Interviewer: The target is zebrafish 8-oxo-dGDP phosphatase NUDT18: MDSQSSILEENLEKILRGEGLEFDSVAEQVDPVTLRKNVCYIVGAVIFNSKEEVLMVQEAKRECYGRWYLPAGRMEECESILEALQREVREEAGIDCQPITLLLVQEQGPRWVRFIFLAEETGGSLKTTAEADDESLQAHWWDRKSPLPLRAHDILSLIDAGLKYRRNPWFPVTQPVDFPCHVVCQRLFLTFISSRADADDRLWLLMSNNNTSHHPRLPIVVSFRTYISKAVSKLIEDCMPSSYISVHIRGILGVQHNGRIPGKTDGICFNTLVLLENTEEGAEIGSPPSLETDCYRWQEVTNQGLKAKIIERIKDGSVLPFQSL

The starting nanobody, numbered sequentially like the target, is: QVQLQESGGGLVQAGGSLRLSCTTSGEKFSYYSMSWFRQAPGEEREFVGAISGAGGYTDYADSVEGRFTISRDNAKNTFYLQMNSLKTEDTAVYYCARDIFDYSFGLTEEYFDYWGQGTQVTVSS

Predicted structure:
Amino acid sequence: MDSQSSILEENLEKILRGEGLEFDSVAEQVDPVTLRKNVCYIVGAVIFNSKEEVLMVQEAKRECYGRWYLPAGRMEECESILEALQREVREEAGIDCQPITLLLVQEQGPRWVRFIFLAEETGGSLKTTAEADDESLQAHWWDRKSPLPLRAHDILSLIDAGLKYRRNPWFPVTQPVDFPCHVVCQRLFLTFISSRADADDRLWLLMSNNNTSHHPRLPIVVSFRTYISKAVSKLIEDCMPSSYISVHIRGILGVQHNGRIPGKTDGICFNTLVLLENTEEGAEIGSPPSLETDCYRWQEVTNQGLKAKIIERIKDGSVLPFQSL
Amino acid sequence: QVQLQESGGGLVQAGGSLRLSCTTSGEKFSYYSMSWFRQAPGEEREFVGAISGAGGYTDYADSVEGRFTISRDNAKNTFYLQMNSLKTEDTAVYYCARDIFDYSFGLTEEYFDYWGQGTQVTVSS
């Protein structure tokens, strides 16, 4: 294989391991997003003690005064996602924590994103009513059975996701990685599988054609005015005869964010695993869908080790769920 | 077009066992997670359990954990629900469904693109 194929394969391996890549340029006319101006990021923690009781905080805000919720809050300027999580847990519950993994990413509207983590207690002590402030009134371990006036019931499924992970952990764990990004976007690990009788499946990846790059790159879709997940479907509609193509978003392989320069690095890149299915009746499918543009091309993955890793992630690999609310 | 077909339902005494099957006409069965749901008369459809594409991961509703086992045979395009220690509360129509995500989270009907017709299970005391 030539040096261009070797570089691509190394980059694909990095993404599969959750290491991330330097963010490639997108159209220069795309304005950066700015935290707390046109994007809002929320962090939340699911933390269990040795009795499988979950850490809860009693809300101090007028709208939900005295109601209980998970430790959660808005990300601040110049922090990483992990720093925001640790800060919110400390401020609201008095607890130091170590993040274990993202459990899911939620999105609502054009620019609202919530990161839910499983984390473990590493220090501190529960906030008492004597320490009540504007952040919270107190914190407690909840047995998940006793009556507790909840701020909202959406957290019950989040707690269940934490329990589910503890029973069936996935590896590698999914943590955000320290890479700057100026927009909210997805780098697409967009796959098509073709089958042949009496032979192994063939794996195809959609690649960007870029005259300014000496090796092919994964497509990037930017989210402006629609749900983040919708941008994938729009790309498919624009580049192939989509009436018989089903888009299966398998989940997130990794999350890239830095946040160090307000208004410049407040974006997030999701490395997203996508499987396309051709649903045309009666068709034998030996090749990926025809492309109606020269902006992209199909690249077959011929490295058997890499192919096996990608197929494993599609079939039984751990991927981070991506939920549109 | 993917079609899912359940079989193996019937009448069984409390404490007994039954095995349901779900067969698919779809290609690349091993690339998709599958789930069992059930619906008792007058109730909402409820999650029973799920299995990942290659069978490495399973998940079960609390009400059936320890009694029901999900498995799949990808060579036969078939997915199974083994039900042991059946209770009258297990009486329902059982549906199989194909998951849009590899690992269903939230377990709402919008995450499943194909559903079977259902098979009746009746547990008598």

Designer: All structures and binding effects here are computed predictions, not laboratory measurements.

Interviewer: The first step puts tryptophan in place of the binder's Ser30 in CDR1 and glutamine in place of Tyr57 in CDR2. The starting design has no reliable pose to show what they touch. True or false: predicted binding changes very little.

Designer: False; it deteriorates. The variant cannot be placed reliably either, so contacts offer no explanation. The starting design remains the parent, the best so far.

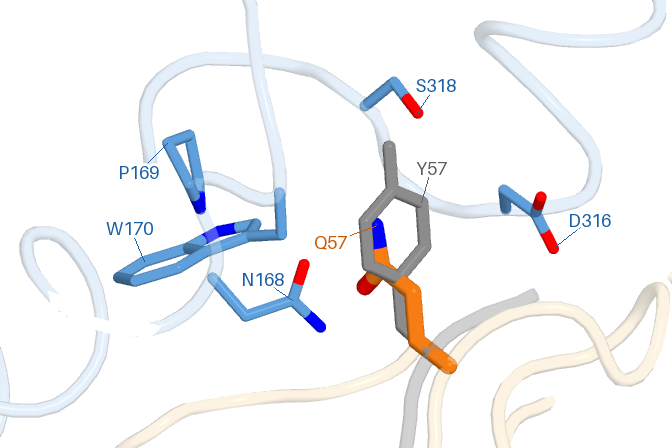
Glutamine in place of Tyr57, with the old side chain gray, the new one orange, and target residues including Asn168, Trp170 and Asp316 blue. Only one of the repeated predictions is pictured each time, with dashes for its possible hydrogen bonds; the text follows the consensus of the predictions, so the two can differ.

Interviewer: Rate glutamate in place of Asp102 in CDR3, whose contacts are likewise unknown, as positive, negative or null for affinity.

Designer: Null, the prediction suggests. With the longer acid the pose is still uncertain, and Asp102 stays.

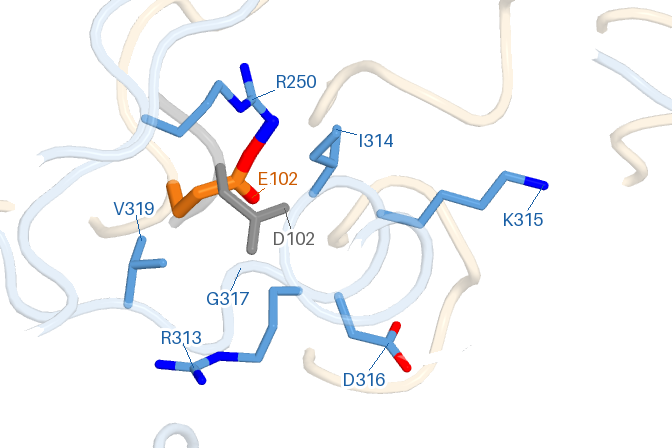
Glutamate in place of Asp102, with target residues including Arg250, Gly317 and Val319.

Interviewer: What consequence do serine in place of Ala54 and arginine in place of Tyr57 have? Neither CDR2 position has a defined contact yet.

Designer: Predicted binding becomes much stronger, and a credible pose appears. Ser54 makes a backbone-to-backbone hydrogen bond with target Lys315. Arg57 hydrogen-bonds to the target backbone at Asn168 and Pro169 and lies against Asn168 and Asp316. Arginine's long reach and several donors plausibly suit this loop, but the two substitutions share the credit. Both enter the parent.

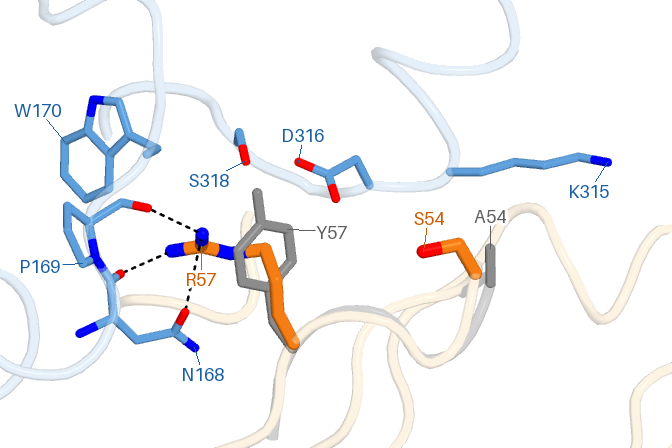
Arginine in place of Tyr57 and serine in place of Ala54, with target residues including Asn168, Pro169, Lys315 and Asp316.

Interviewer: Gly53 in CDR2 also bonds backbone to backbone with target Lys315. True or false: serine in place of Gly53 makes little difference.

Designer: False; modelled binding deteriorates sharply, and the pose is no longer dependable. The loop may need glycine's small size or flexibility to approach the target helix. Gly53 stays.

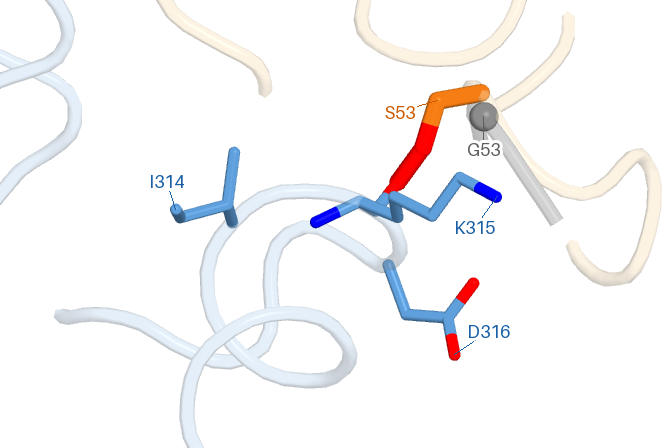
Serine in place of Gly53, with target Ile314, Lys315 and Asp316.

Interviewer: Gly56 in the same loop has no consistent target contact. Is tyrosine in place of Gly56 positive, negative or null?

Designer: Most likely null for predicted affinity. The ring only grazes target Asp316. Binder Arg57 trades target Asn168 and Pro169 for a bond to the Gly317 backbone, and binder Tyr103 picks up target Ala161. These shifts seem to cancel, and the parent stands.

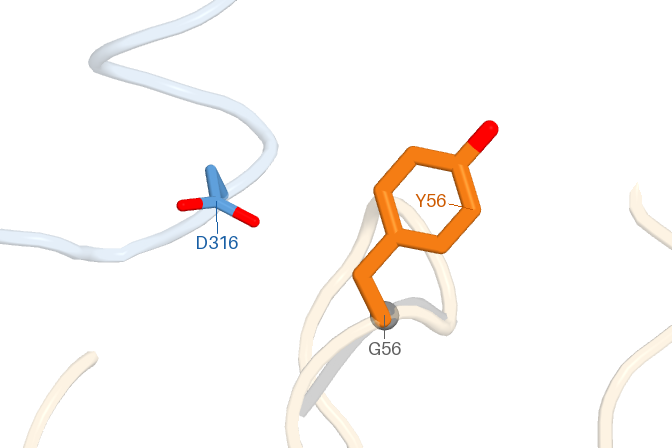
Tyrosine in place of Gly56, with target Asp316.

Interviewer: What does arginine in place of that same Gly56 do to binding?

Designer: It becomes stronger in the prediction. Arg56 forms salt bridges with Glu312 and Asp316 on the target helix, while binder Arg57 moves from target Asn168 and Pro169 to the backbone of Asp316 and Gly317. Since tyrosine brings no gain, complementary charge probably matters more than bulk. Arg56 is carried forward.

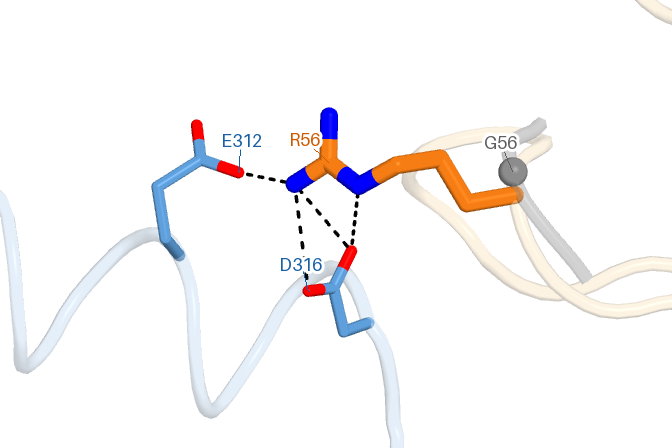
Arginine in place of Gly56, with target Glu312 and Asp316.

Interviewer: In this parent, binder Asp102 rests against target Val319. True or false: glutamate in place of Asp102 now changes binding very little.

Designer: True, as computed. Glu102 reaches target Gly317 and forms a salt bridge with Arg250, and binder Tyr103 gains contacts with target Tyr165 and Trp170. However, binder Glu27 comes close to the like-charged target Glu284. That repulsion, or the cost of stripping water from the bridged charges, may offset the gains. Asp102 stays.

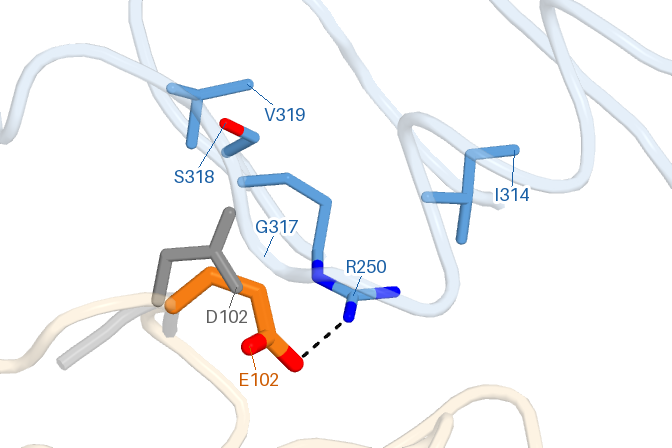
Glutamate in place of Asp102, with target residues including Arg250, Gly317 and Val319.

Interviewer: Ser52 in CDR2 sits against target Asp316. How would you rate threonine in place of Ser52?

Designer: Probably null for modelled affinity. Threonine keeps that contact, so the extra methyl seems tolerated. Elsewhere, binder Asp62 gains a salt bridge with target Arg167, and binder Arg57 and Asp102 add contacts, without clear benefit. The parent keeps serine.

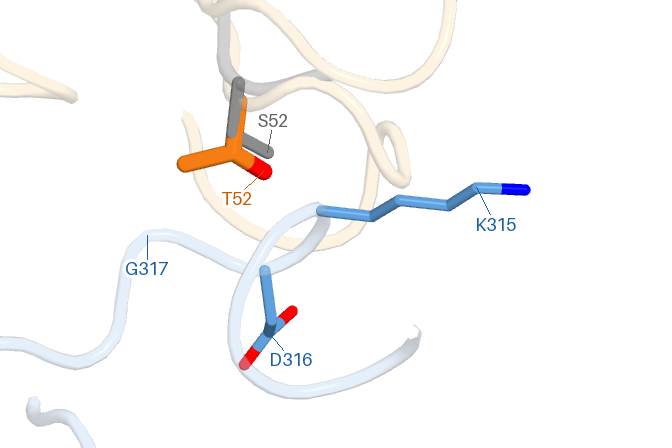
Threonine in place of Ser52, with target Lys315, Asp316 and Gly317.

Interviewer: What follows from glycine in place of the binder's Asp102, which still leans on target Val319?

Designer: Binding is predicted to become much stronger. Gly102 bonds backbone to backbone with target Arg250, and the backbone of binder Ile100 also bonds to that residue. Binder Tyr103 settles against target Gly317. Removing the side chain probably lets CDR3 lie closer to the target strand than either acid allows. Gly102 joins the parent.

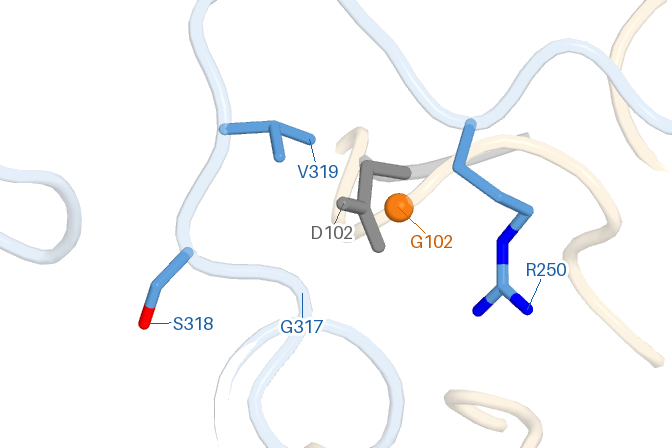
Glycine in place of Asp102, with target Arg250, Gly317, Ser318 and Val319.

Interviewer: Next the binder takes tyrosine in place of Glu27, glutamine in place of Ser30 and leucine in place of Phe101. In CDR1, Glu27 brushes target Ile285 and Ser30 hydrogen-bonds to target Lys315. In CDR3, Phe101 nestles against target Arg250, Gly251, Pro321 and Phe322. True or false: binding hardly changes.

Designer: True, by prediction. Tyr27 skims target Glu277, Gln30 touches Lys315 without the hydrogen bond, and Leu101 meets its patch only lightly. Binder Ile100 loses its bond to target Arg250, while binder Tyr60 gains one to target Lys164, among other shifts. Gains may mask losses, so no single substitution is shown to be neutral. None is kept.

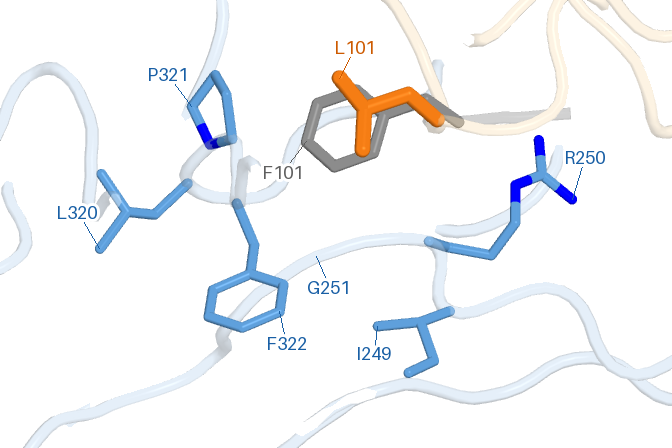
Leucine in place of Phe101, with target residues including Ile249, Arg250, Pro321 and Phe322.

Interviewer: Consider leucine in place of the binder's Tyr32, tryptophan in place of Ser54 and tryptophan in place of Ile100, one in each CDR. Tyr32 hydrogen-bonds to target His248 and touches Leu275, Ser54 bonds to target Lys315 and Asp316, and Ile100 contacts target His248 and Arg250. Positive, negative or null?

Designer: Strongly negative for expected affinity, with no trustworthy pose left. Leucine lacks tyrosine's hydroxyl, and two bulky indoles may crowd closely fitted sites, though the blame cannot be divided. The parent is unchanged.

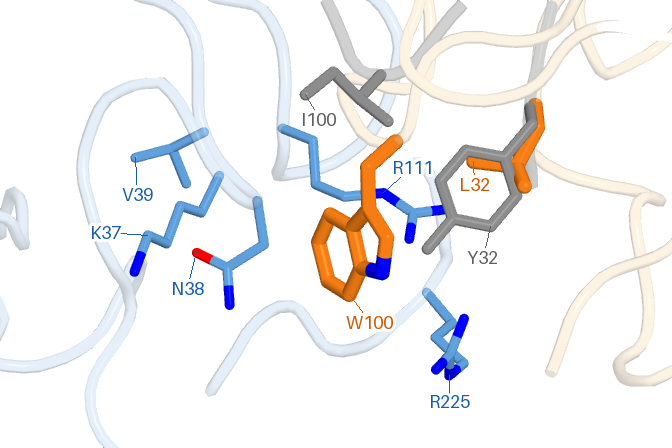
Tryptophan in place of Ile100 and leucine in place of Tyr32, with the old binder laid onto the new pose and target Lys37, Asn38, Val39, Arg111 and Arg225 drawn.

Interviewer: Now take phenylalanine in place of the binder's Glu27, tryptophan in place of Phe101 and tyrosine in place of Phe105. Glu27 still brushes target Ile285, and Phe101 covers the target patch around Pro321. Phe105 in CDR3 lies against target Ala161, Lys164 and Trp170. What is the consequence?

Designer: Computed binding becomes stronger. Trp101 rests on target Pro321, Phe322 and Gln323, hydrogen-bonds to the Phe322 backbone, and bonds through its own backbone to target Arg250. Tyr105 keeps the old packing and adds a bond to the backbone of target Ala161. Both rings offer a donor that phenylalanine lacks, which may explain the gain, although neither is tested alone. Phe27 only grazes target Glu277, and binder Lys28 loses a bond to target Ile193. All three substitutions are carried forward.

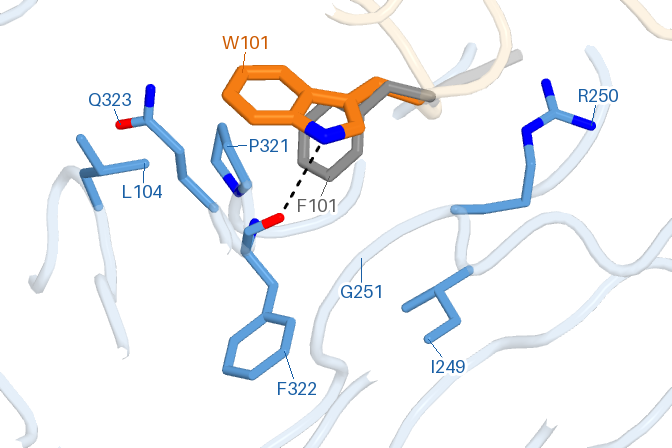
Tryptophan in place of Phe101, with target residues including Arg250, Pro321, Phe322 and Gln323.

Interviewer: Binder Gly53 retains its backbone bond with target Lys315. True or false: glutamine in place of Gly53 changes binding very little.

Designer: False; predicted binding deteriorates greatly. Gln53 keeps that bond and even adds one to the backbone of target Ile314. But binder Tyr31 loses target Ile311, and binder Tyr32 loses its bond to target His248 and its contact with Leu275. Taken with the serine result, this suggests that a side chain here disturbs how the binder sits. Glycine stays.

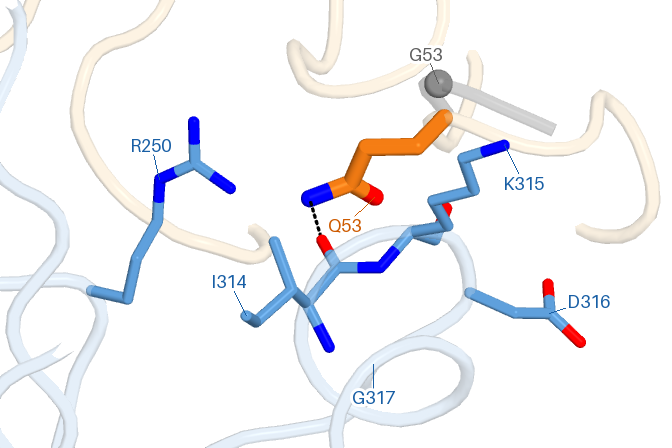
Glutamine in place of Gly53, with target residues including Ile314, Lys315 and Asp316.

Interviewer: In CDR3, Tyr103 lies against target Trp170 and Gly317, while Tyr111 touches target Gln323 and bonds to the Ser324 backbone. Rate alanine in place of Tyr103 together with leucine in place of Tyr111.

Designer: Negative, most likely, for modelled affinity. Ala103 keeps only Trp170, and Leu111 makes no lasting contact. Binder Trp101 also loses its bond to target Arg250 and its contact with Pro321. New polar contacts in CDR1 apparently fail to make up for the missing rings, though either substitution could dominate. Neither is kept.

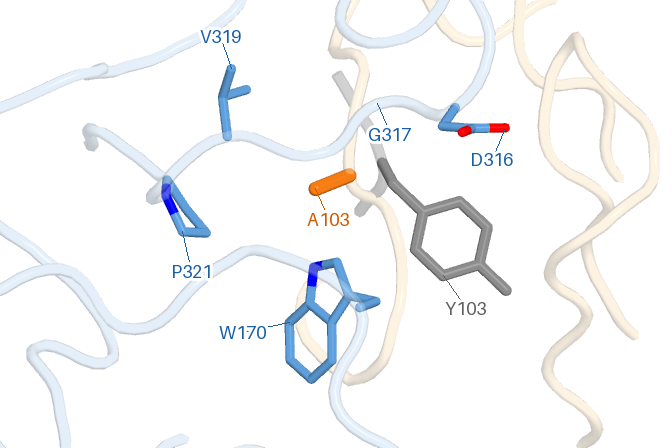
Alanine in place of Tyr103, with target residues including Trp170, Gly317 and Pro321.

Interviewer: Which design ranks best overall?

Designer: The current parent, with Phe27, Ser54, Arg56, Arg57, Trp101, Gly102 and Tyr105, which is predicted to bind far better than the start: QVQLQESGGGLVQAGGSLRLSCTTSGFKFSYYSMSWFRQAPGEEREFVGAISGSGRRTDYADSVEGRFTISRDNAKNTFYLQMNSLKTEDTAVYYCARDIWGYSYGLTEEYFDYWGQGTQVTVSS

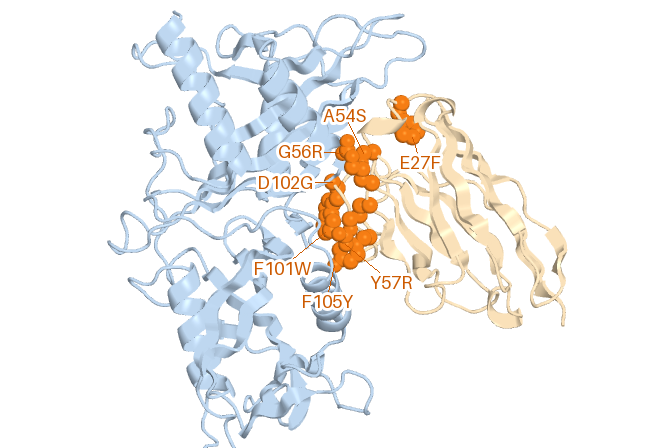
The whole final complex, with the target pale blue, the binder pale orange, and side chains that differ from the start as orange spheres.

Interviewer: What does this target want from a binder?

Designer: In CDR2, the predictions favor small residues beside positive ones. Gly53 and Ser54 bond to the backbone of target Lys315, Arg56 pairs with target Glu312 and Asp316, and Arg57 reaches target Pro169 and Trp170.

In CDR3, they favor glycine at 102 against target Arg250, surrounded by aromatics. Trp101 and Tyr111 cover the target from Pro321 to Ser324, and Tyr103 and Tyr105 meet target Trp170. CDR1 adds tyrosines that both pack and hydrogen-bond, Tyr31 at target Asp201 and Tyr32 at target His248.

They disfavor a side chain at binder position 53, an acid at 102, paired tryptophans at 54 and 100 alongside loss of Tyr32, and removal of Tyr103 and Tyr111 together. An added contact is worth judging by what the rest of the interface gives up for it.